Tuning a minibinder against an IraD/Gp25-like protein

The target is an IraD/Gp25-like domain-containing protein: MRNDNFLGVGWDLTLKVDNTNKIQMAQYEESIRQSIWIILGTSPGERLMRPTFGSNLQDLVFRVNNAGLEGSAVTAVRTALTSWEPRIALLDVAAFSDKGTPNVLHININYQVRATNSRHNLVYPFYLENA

The starting design is a 77-residue minibinder: SKAERLIRAARKNPKGNLEKMKRYIKKIQRELIRLLFENRRKEGDGKATKKILKIRKVLIKDFMALWKAYYEIKRAQ

The site centers on a helical stretch of the target carrying Ser31, Gln34, Ser35, Trp37 and Ile38, flanked by loops and a strand bearing Tyr124 and Tyr127. The binder meets it with its second and third helices. Every structure and outcome here comes from computation, and none has been measured. Each variant is built on and compared with the baseline, the best design so far.

Does mutating binder leucine 32 to methionine and leucine 53 to histidine undermine what the baseline does well? Yes, predicted binding falls sharply. Leu32 in helix 2 rests on target Ile38, while Leu53 in helix 3 lies against target Gln27 and Ser31, its backbone hydrogen-bonded to Gln34. The variant cannot be placed reliably, so contacts cannot show which replacement does harm.

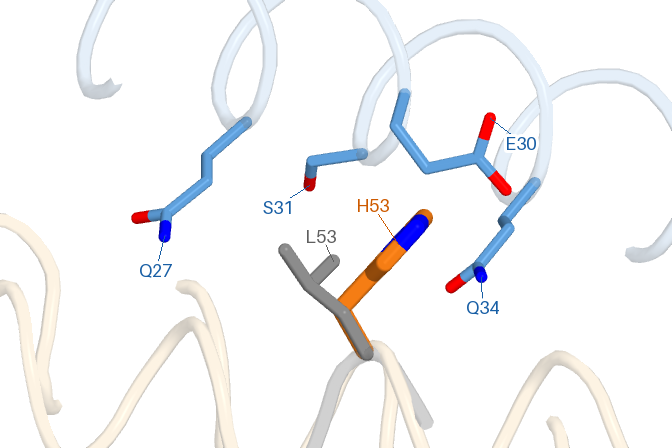
Leucine 53 to histidine is overlaid on the earlier pose, with the old side chain gray, the new one orange, and target Gln27, Glu30, Ser31 and Gln34 blue. These views use one predicted model apiece and draw its polar contacts as dashes; a bond that most other predictions lack is treated as absent in the text.

How does the variant with binder phenylalanine 37 to isoleucine compare with the baseline? Its predicted affinity falls short. The helix 2 ring sits against target Arg50 and Phe53, whereas isoleucine only grazes Arg50. Binder Lys26 also loses its salt bridge to target Glu46. A flat aromatic face probably suits the arginine and the neighboring ring better than a branched chain does.

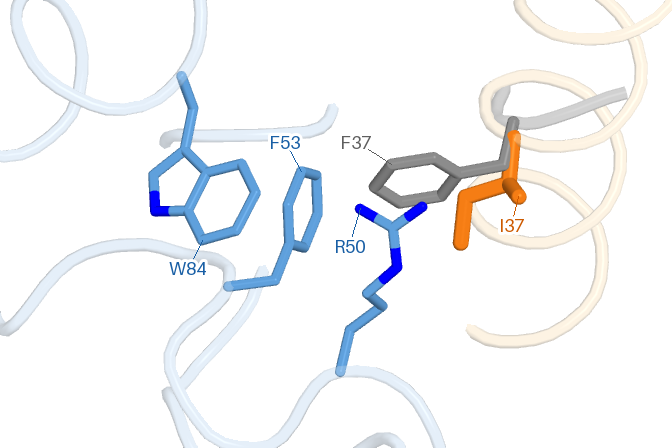
Phenylalanine 37 to isoleucine appears beside target Arg50, Phe53 and Trp84.

Is mutating binder lysine 68 to leucine and arginine 75 to lysine affinity-enhancing, affinity-reducing or neutral? It is predicted to be strongly affinity-reducing. Late in helix 3, Lys68 leans on target Tyr127 and Arg75 hydrogen-bonds to target Asn103. The mutations remove a charge and a guanidinium group, but no dependable arrangement emerges to explain the decline.

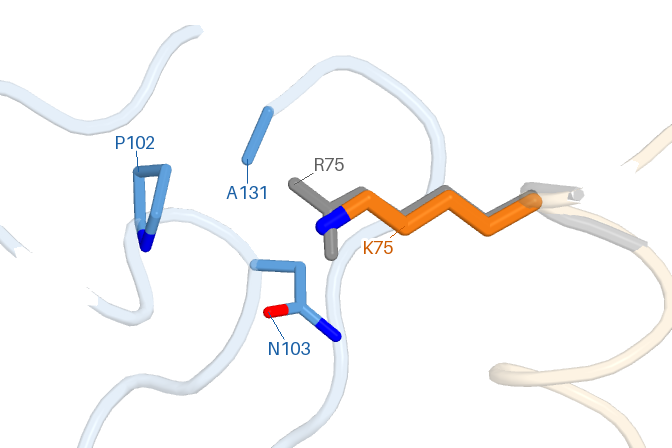
Arginine 75 to lysine is overlaid on the earlier pose near target Pro102, Asn103 and Ala131.

Would you expect binder phenylalanine 37 to lysine to loosen the hold? Yes, the modelled hold loosens. Lysine finds no lasting partner where the ring met target Arg50 and Phe53. The binder shifts, and its Ile60 gains contact with target Ile38. As with isoleucine, lost aromatic packing is a likely cause, perhaps compounded by repulsion from target Arg50.

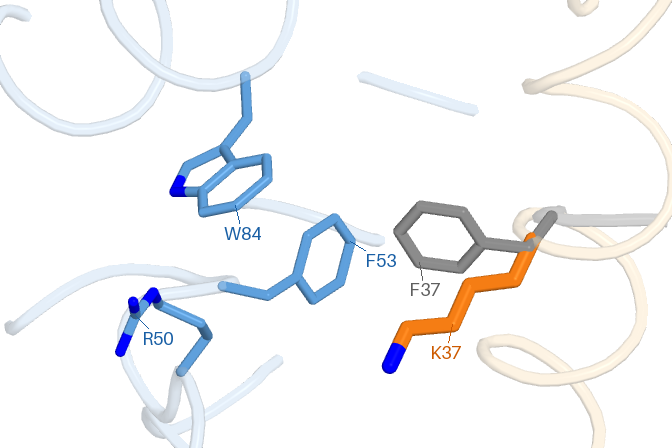
Phenylalanine 37 to lysine is shown with target Arg50, Phe53 and Trp84.

Does mutating binder glutamine 29 to tyrosine and isoleucine 60 to tyrosine improve complementarity? No, computed binding worsens greatly. Gln29 in helix 2 hydrogen-bonds to the backbone of target Gly41, and Ile60 in helix 3 nestles against target Gln34 and Trp37. Either new ring might crowd the interface, though the variant's placement is too uncertain to tell.

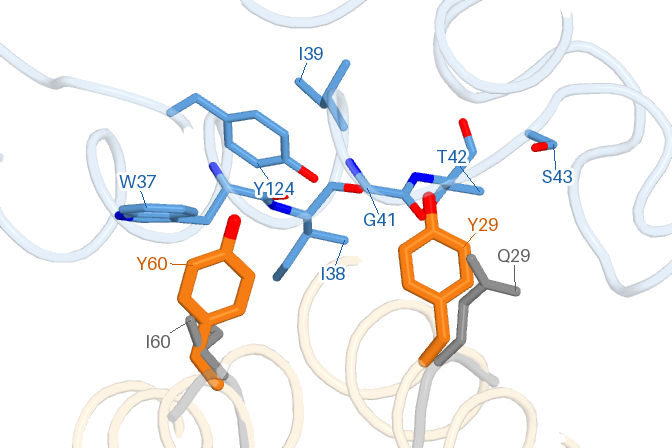
Glutamine 29 to tyrosine and isoleucine 60 to tyrosine are overlaid on the earlier pose near target Trp37, Ile38 and Gly41.

Would one anticipate weaker binding from binder leucine 53 to arginine with lysine 74 to tyrosine? Yes, much weaker binding is predicted, with no convincing complex. Arginine puts a long, charged chain where leucine met target Gln27 and Ser31. Near the end of helix 3, tyrosine cannot reproduce lysine's salt bridge to target Glu129. Either change could contribute.

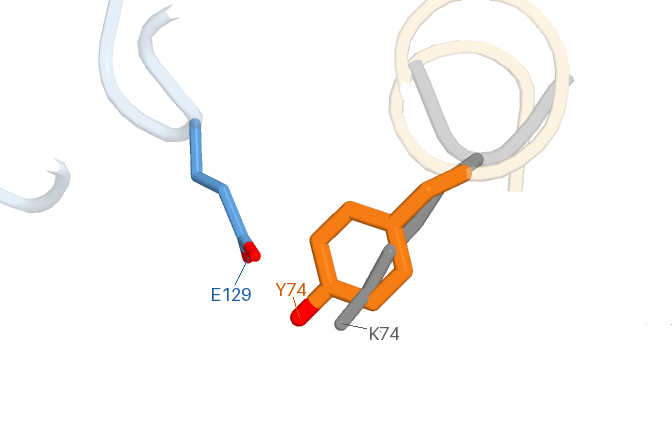
Lysine 74 to tyrosine is overlaid on the earlier pose beside target Glu129.

Do binder isoleucine 60 to valine and tyrosine 71 to phenylalanine undercut the baseline? Yes, predicted binding weakens. Valine still reaches target Gln34 and Trp37. Farther along helix 3, phenylalanine keeps target Tyr127 and Glu129 but loses Val61 and, lacking a hydroxyl, the hydrogen bond to Gln58. Binder Met64 also leaves target Tyr124. The lost bond may matter, but valine's effect cannot be separated out.

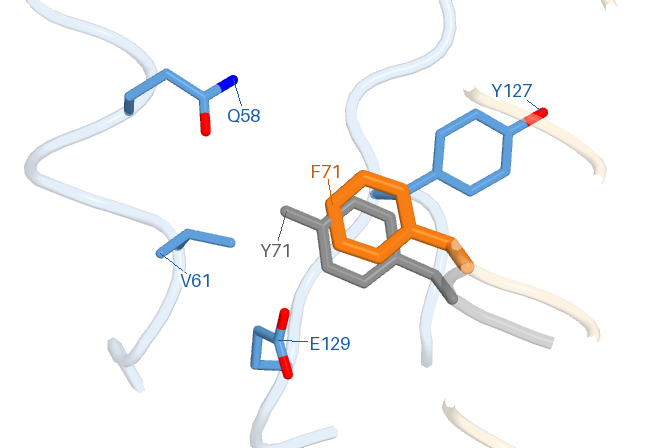
Tyrosine 71 to phenylalanine appears among target Gln58, Val61, Tyr127 and Glu129.

How does binder arginine 56 to glutamine measure up in affinity? It is predicted to outperform the baseline, and it becomes the new one. From helix 3, arginine hydrogen-bonds to target Ser31 and Gln34, while glutamine keeps only the Gln34 bond. The contacts alone do not explain the gain, although a shorter, neutral amide may fit more comfortably against this helix.

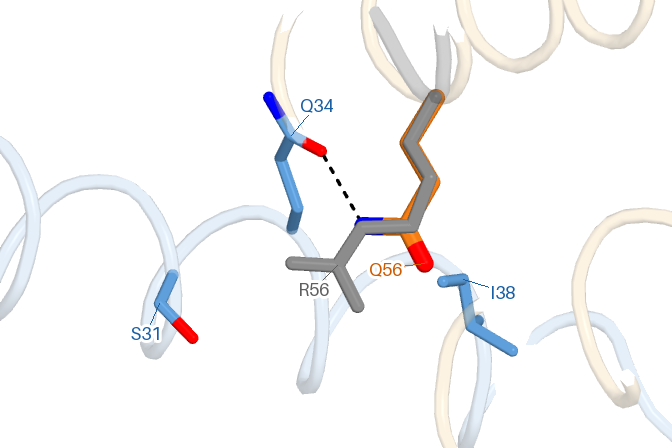
Arginine 56 to glutamine is shown with target Ser31, Gln34 and Ile38.

Would you class binder glutamine 29 to lysine with phenylalanine 37 to leucine as enhancing, reducing or neutral? The pair reduces predicted affinity. Lysine retains the bond to target Gly41's backbone and adds a salt bridge to Glu46. Leucine meets target Arg47 instead of Arg50 and Phe53. Losing the ring plausibly outweighs any benefit of the salt bridge, in keeping with the other replacements at 37.

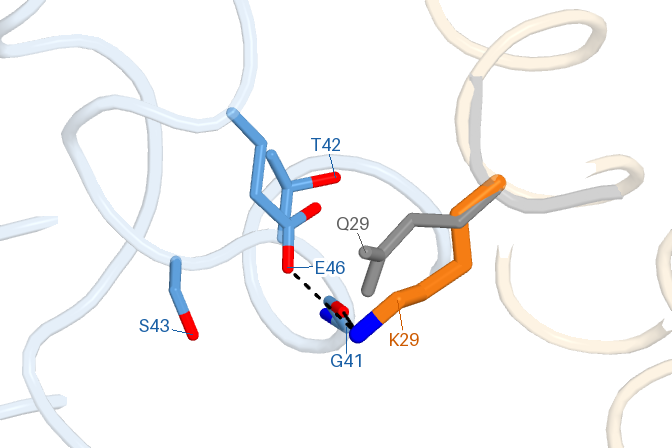
Glutamine 29 to lysine appears beside target Gly41, Thr42, Ser43 and Glu46.

Should binder leucine 36 to lysine with lysine 57 to arginine loosen the grip? Yes, the predicted grip is far looser, and no trustworthy pose remains. Leu36 in helix 2 sits among target Ser35, Ile38 and Phe53, while Lys57 in helix 3 merely brushes target Gln34. Burying a charge at 36 could be costly, but the two effects are not separated.

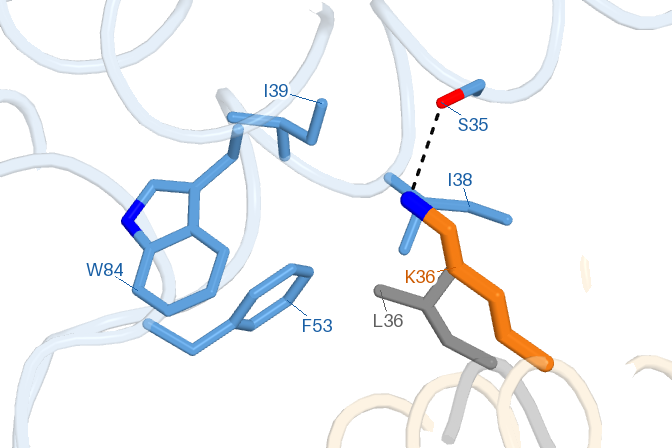
Leucine 36 to lysine is shown with target Ser35, Ile38, Ile39, Phe53 and Trp84.

Do binder glycine 46 to isoleucine and tryptophan 67 to glutamine make the surfaces fit better? Yes, predicted binding improves, and both mutations join the baseline. Early in helix 3, glycine hardly reaches target Gln27. Isoleucine lies against target Ile23 and Gln24 and hydrogen-bonds to Gln27 through its own backbone. Nearby, binder Gly44 gains a backbone bond to target Gln24, and binder Thr49 meets target Gln27. At 67, tryptophan has no steady partner, and glutamine skims target Gln58 and Tyr124. The wider interface probably helps, though either mutation may contribute.

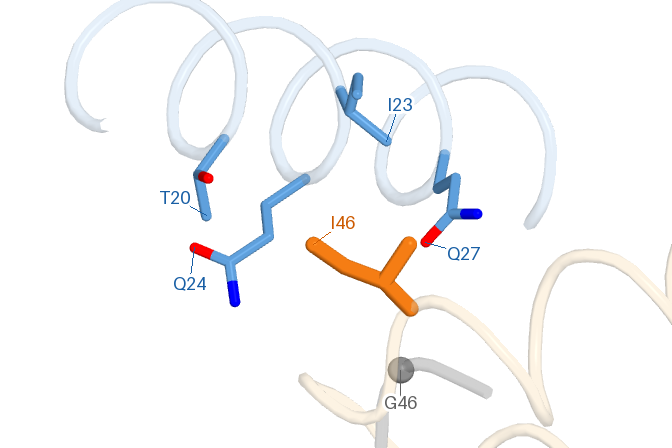
Glycine 46 to isoleucine appears near target Thr20, Ile23, Gln24 and Gln27.

Would one expect binder leucine 53 to histidine, alone, to bind less well? Yes, far weaker binding is predicted. Leucine now fits against target Gln27, Glu30 and Ser31, whereas the histidine variant finds no reliable position. This isolates a mutation from the first variant and suggests that a rigid, polar ring fits poorly here, despite the polar neighbors.

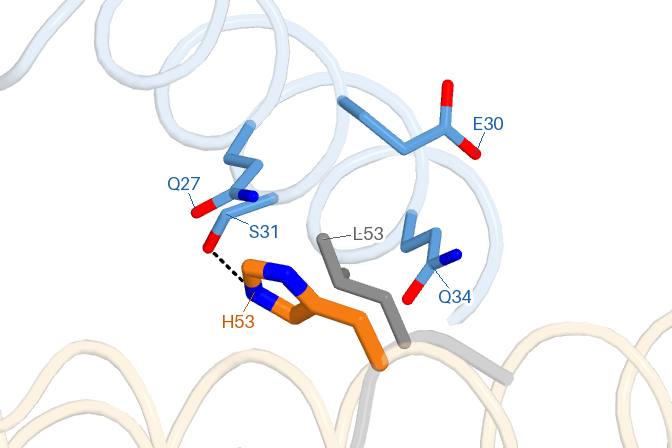
Leucine 53 to histidine is shown with target Gln27, Glu30, Ser31 and Gln34.

Do binder phenylalanine 63 to leucine and tyrosine 71 to arginine undermine the baseline's strengths? No, they improve predicted binding, and both are carried forward. In helix 3, leucine preserves the contact with target Gly41. Arginine keeps tyrosine's bond to target Gln58 and its packing with Tyr127 and Glu129, while adding Val61 and a bond to Tyr127's backbone. Binder Lys74 loses its salt bridge to target Glu129. Arginine's reach and hydrogen-bond donors may suit this patch, but the gain belongs to the pair.

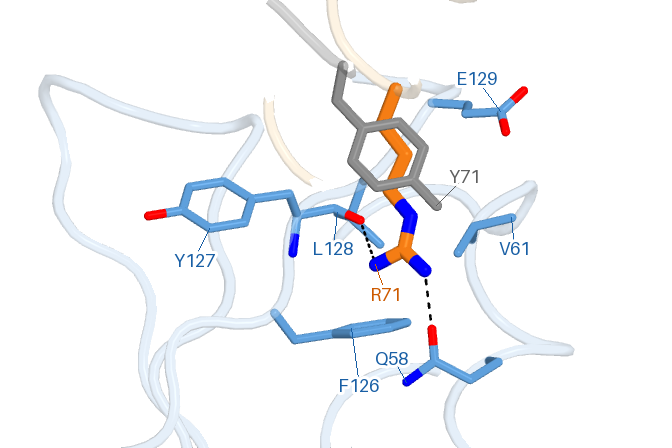
Tyrosine 71 to arginine appears among target Gln58, Val61, Tyr127 and Glu129.

Where does binder leucine 53 to tyrosine stand against the baseline? Its computed affinity falls far short. Leucine is cradled by target Gln27, Glu30, Ser31 and Gln34, and with tyrosine no credible complex is found. Together with the histidine and arginine variants, this suggests a spot intolerant of added bulk or polarity.

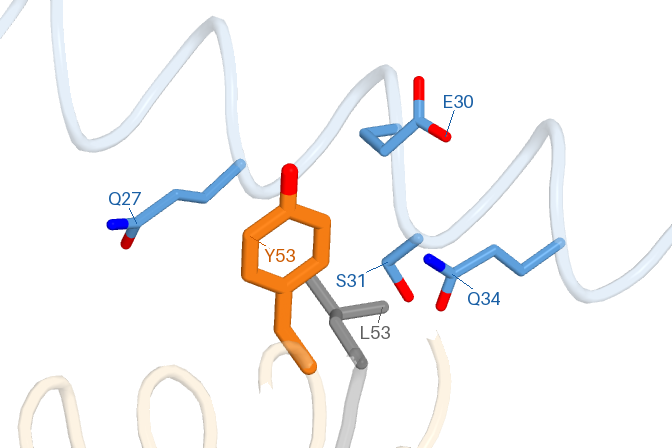
Leucine 53 to tyrosine is shown with target Gln27, Glu30, Ser31 and Gln34.

Do binder glutamine 56 to methionine and arginine 71 to tyrosine raise affinity, lower it or leave it alone? They lower predicted affinity greatly. Methionine touches target Gln34 but lacks glutamine's hydrogen bond to it and contact with Ile38. Tyrosine lies against target Asn103, Val104 and Tyr127, without the bonds to Gln58 and Tyr127's backbone. Lost hydrogen bonding is a plausible cause, although tyrosine did bond to target Gln58 in earlier baselines.

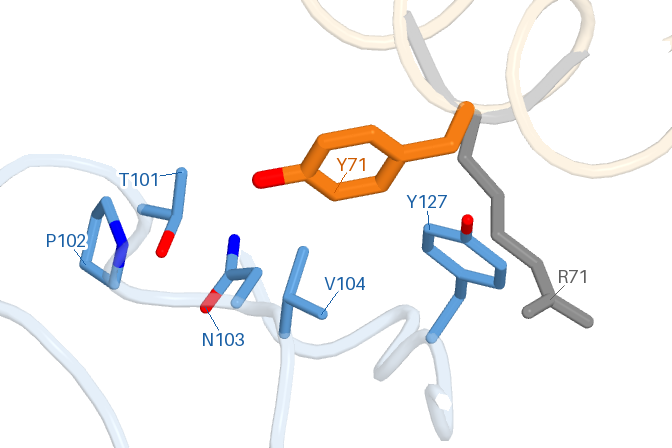
Arginine 71 to tyrosine appears near target Asn103, Val104 and Tyr127, with the old binder overlaid on the new pose.

Would you expect binder lysine 57 to leucine to weaken the hold? Yes, the modelled hold weakens greatly. Both side chains only graze target Gln34, so local contacts do not explain it. Elsewhere, binder Leu63, Met64 and Arg71 lose touch with target Gly41, Tyr124 and Val61, respectively, hinting that helix 3 sits differently.

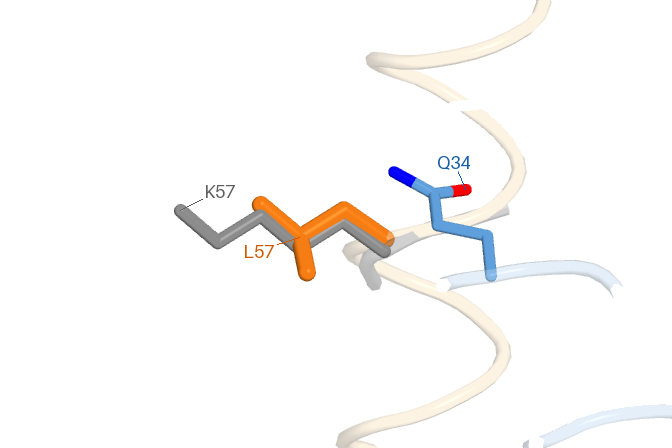
Lysine 57 to leucine is shown beside target Gln34.

The best design combines glycine 46 to isoleucine, arginine 56 to glutamine, phenylalanine 63 to leucine, tryptophan 67 to glutamine and tyrosine 71 to arginine. Its interface is confidently modelled, and it is predicted to bind far better than the start.

Its sequence is: SKAERLIRAARKNPKGNLEKMKRYIKKIQRELIRLLFENRRKEGDIKATKKILKIQKVLIKDLMALQKAYREIKRAQ

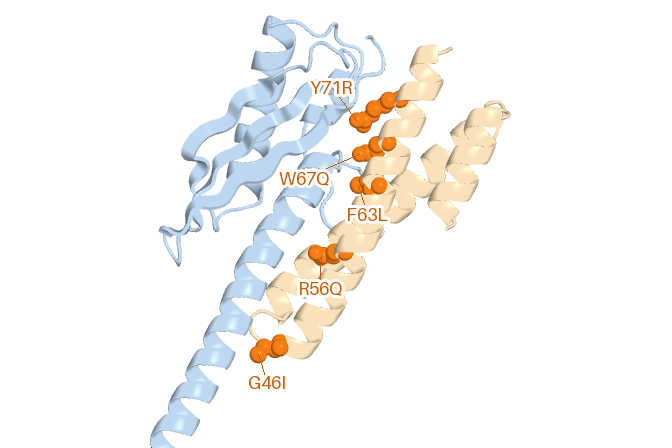
The final complex shows the target in pale blue and the binder in pale orange, with side chains that differ from the start as orange spheres.

Against this target, the predictions favor aliphatic side chains at binder positions 32, 36, 53 and 60 along the central target helix, with the clearest evidence for Leu53. They also favor an aromatic ring at binder position 37, facing target Arg50 and Phe53, and a neutral amide at 56, bonding to target Gln34.

At the edges, they favor binder Ile46 against target Ile23 and Gln24, and binder Arg71 reaching target Gln58 and Tyr127. These gains come paired with binder Gln67 and Leu63, respectively, both of which meet target Gly41 in the final model. The predictions argue against histidine or tyrosine at binder position 53, against removing the ring at 37 and, less certainly, against charge at 36 or bulk at 29 and 60. They also favor keeping binder Lys57 over leucine, however light its contact with the target.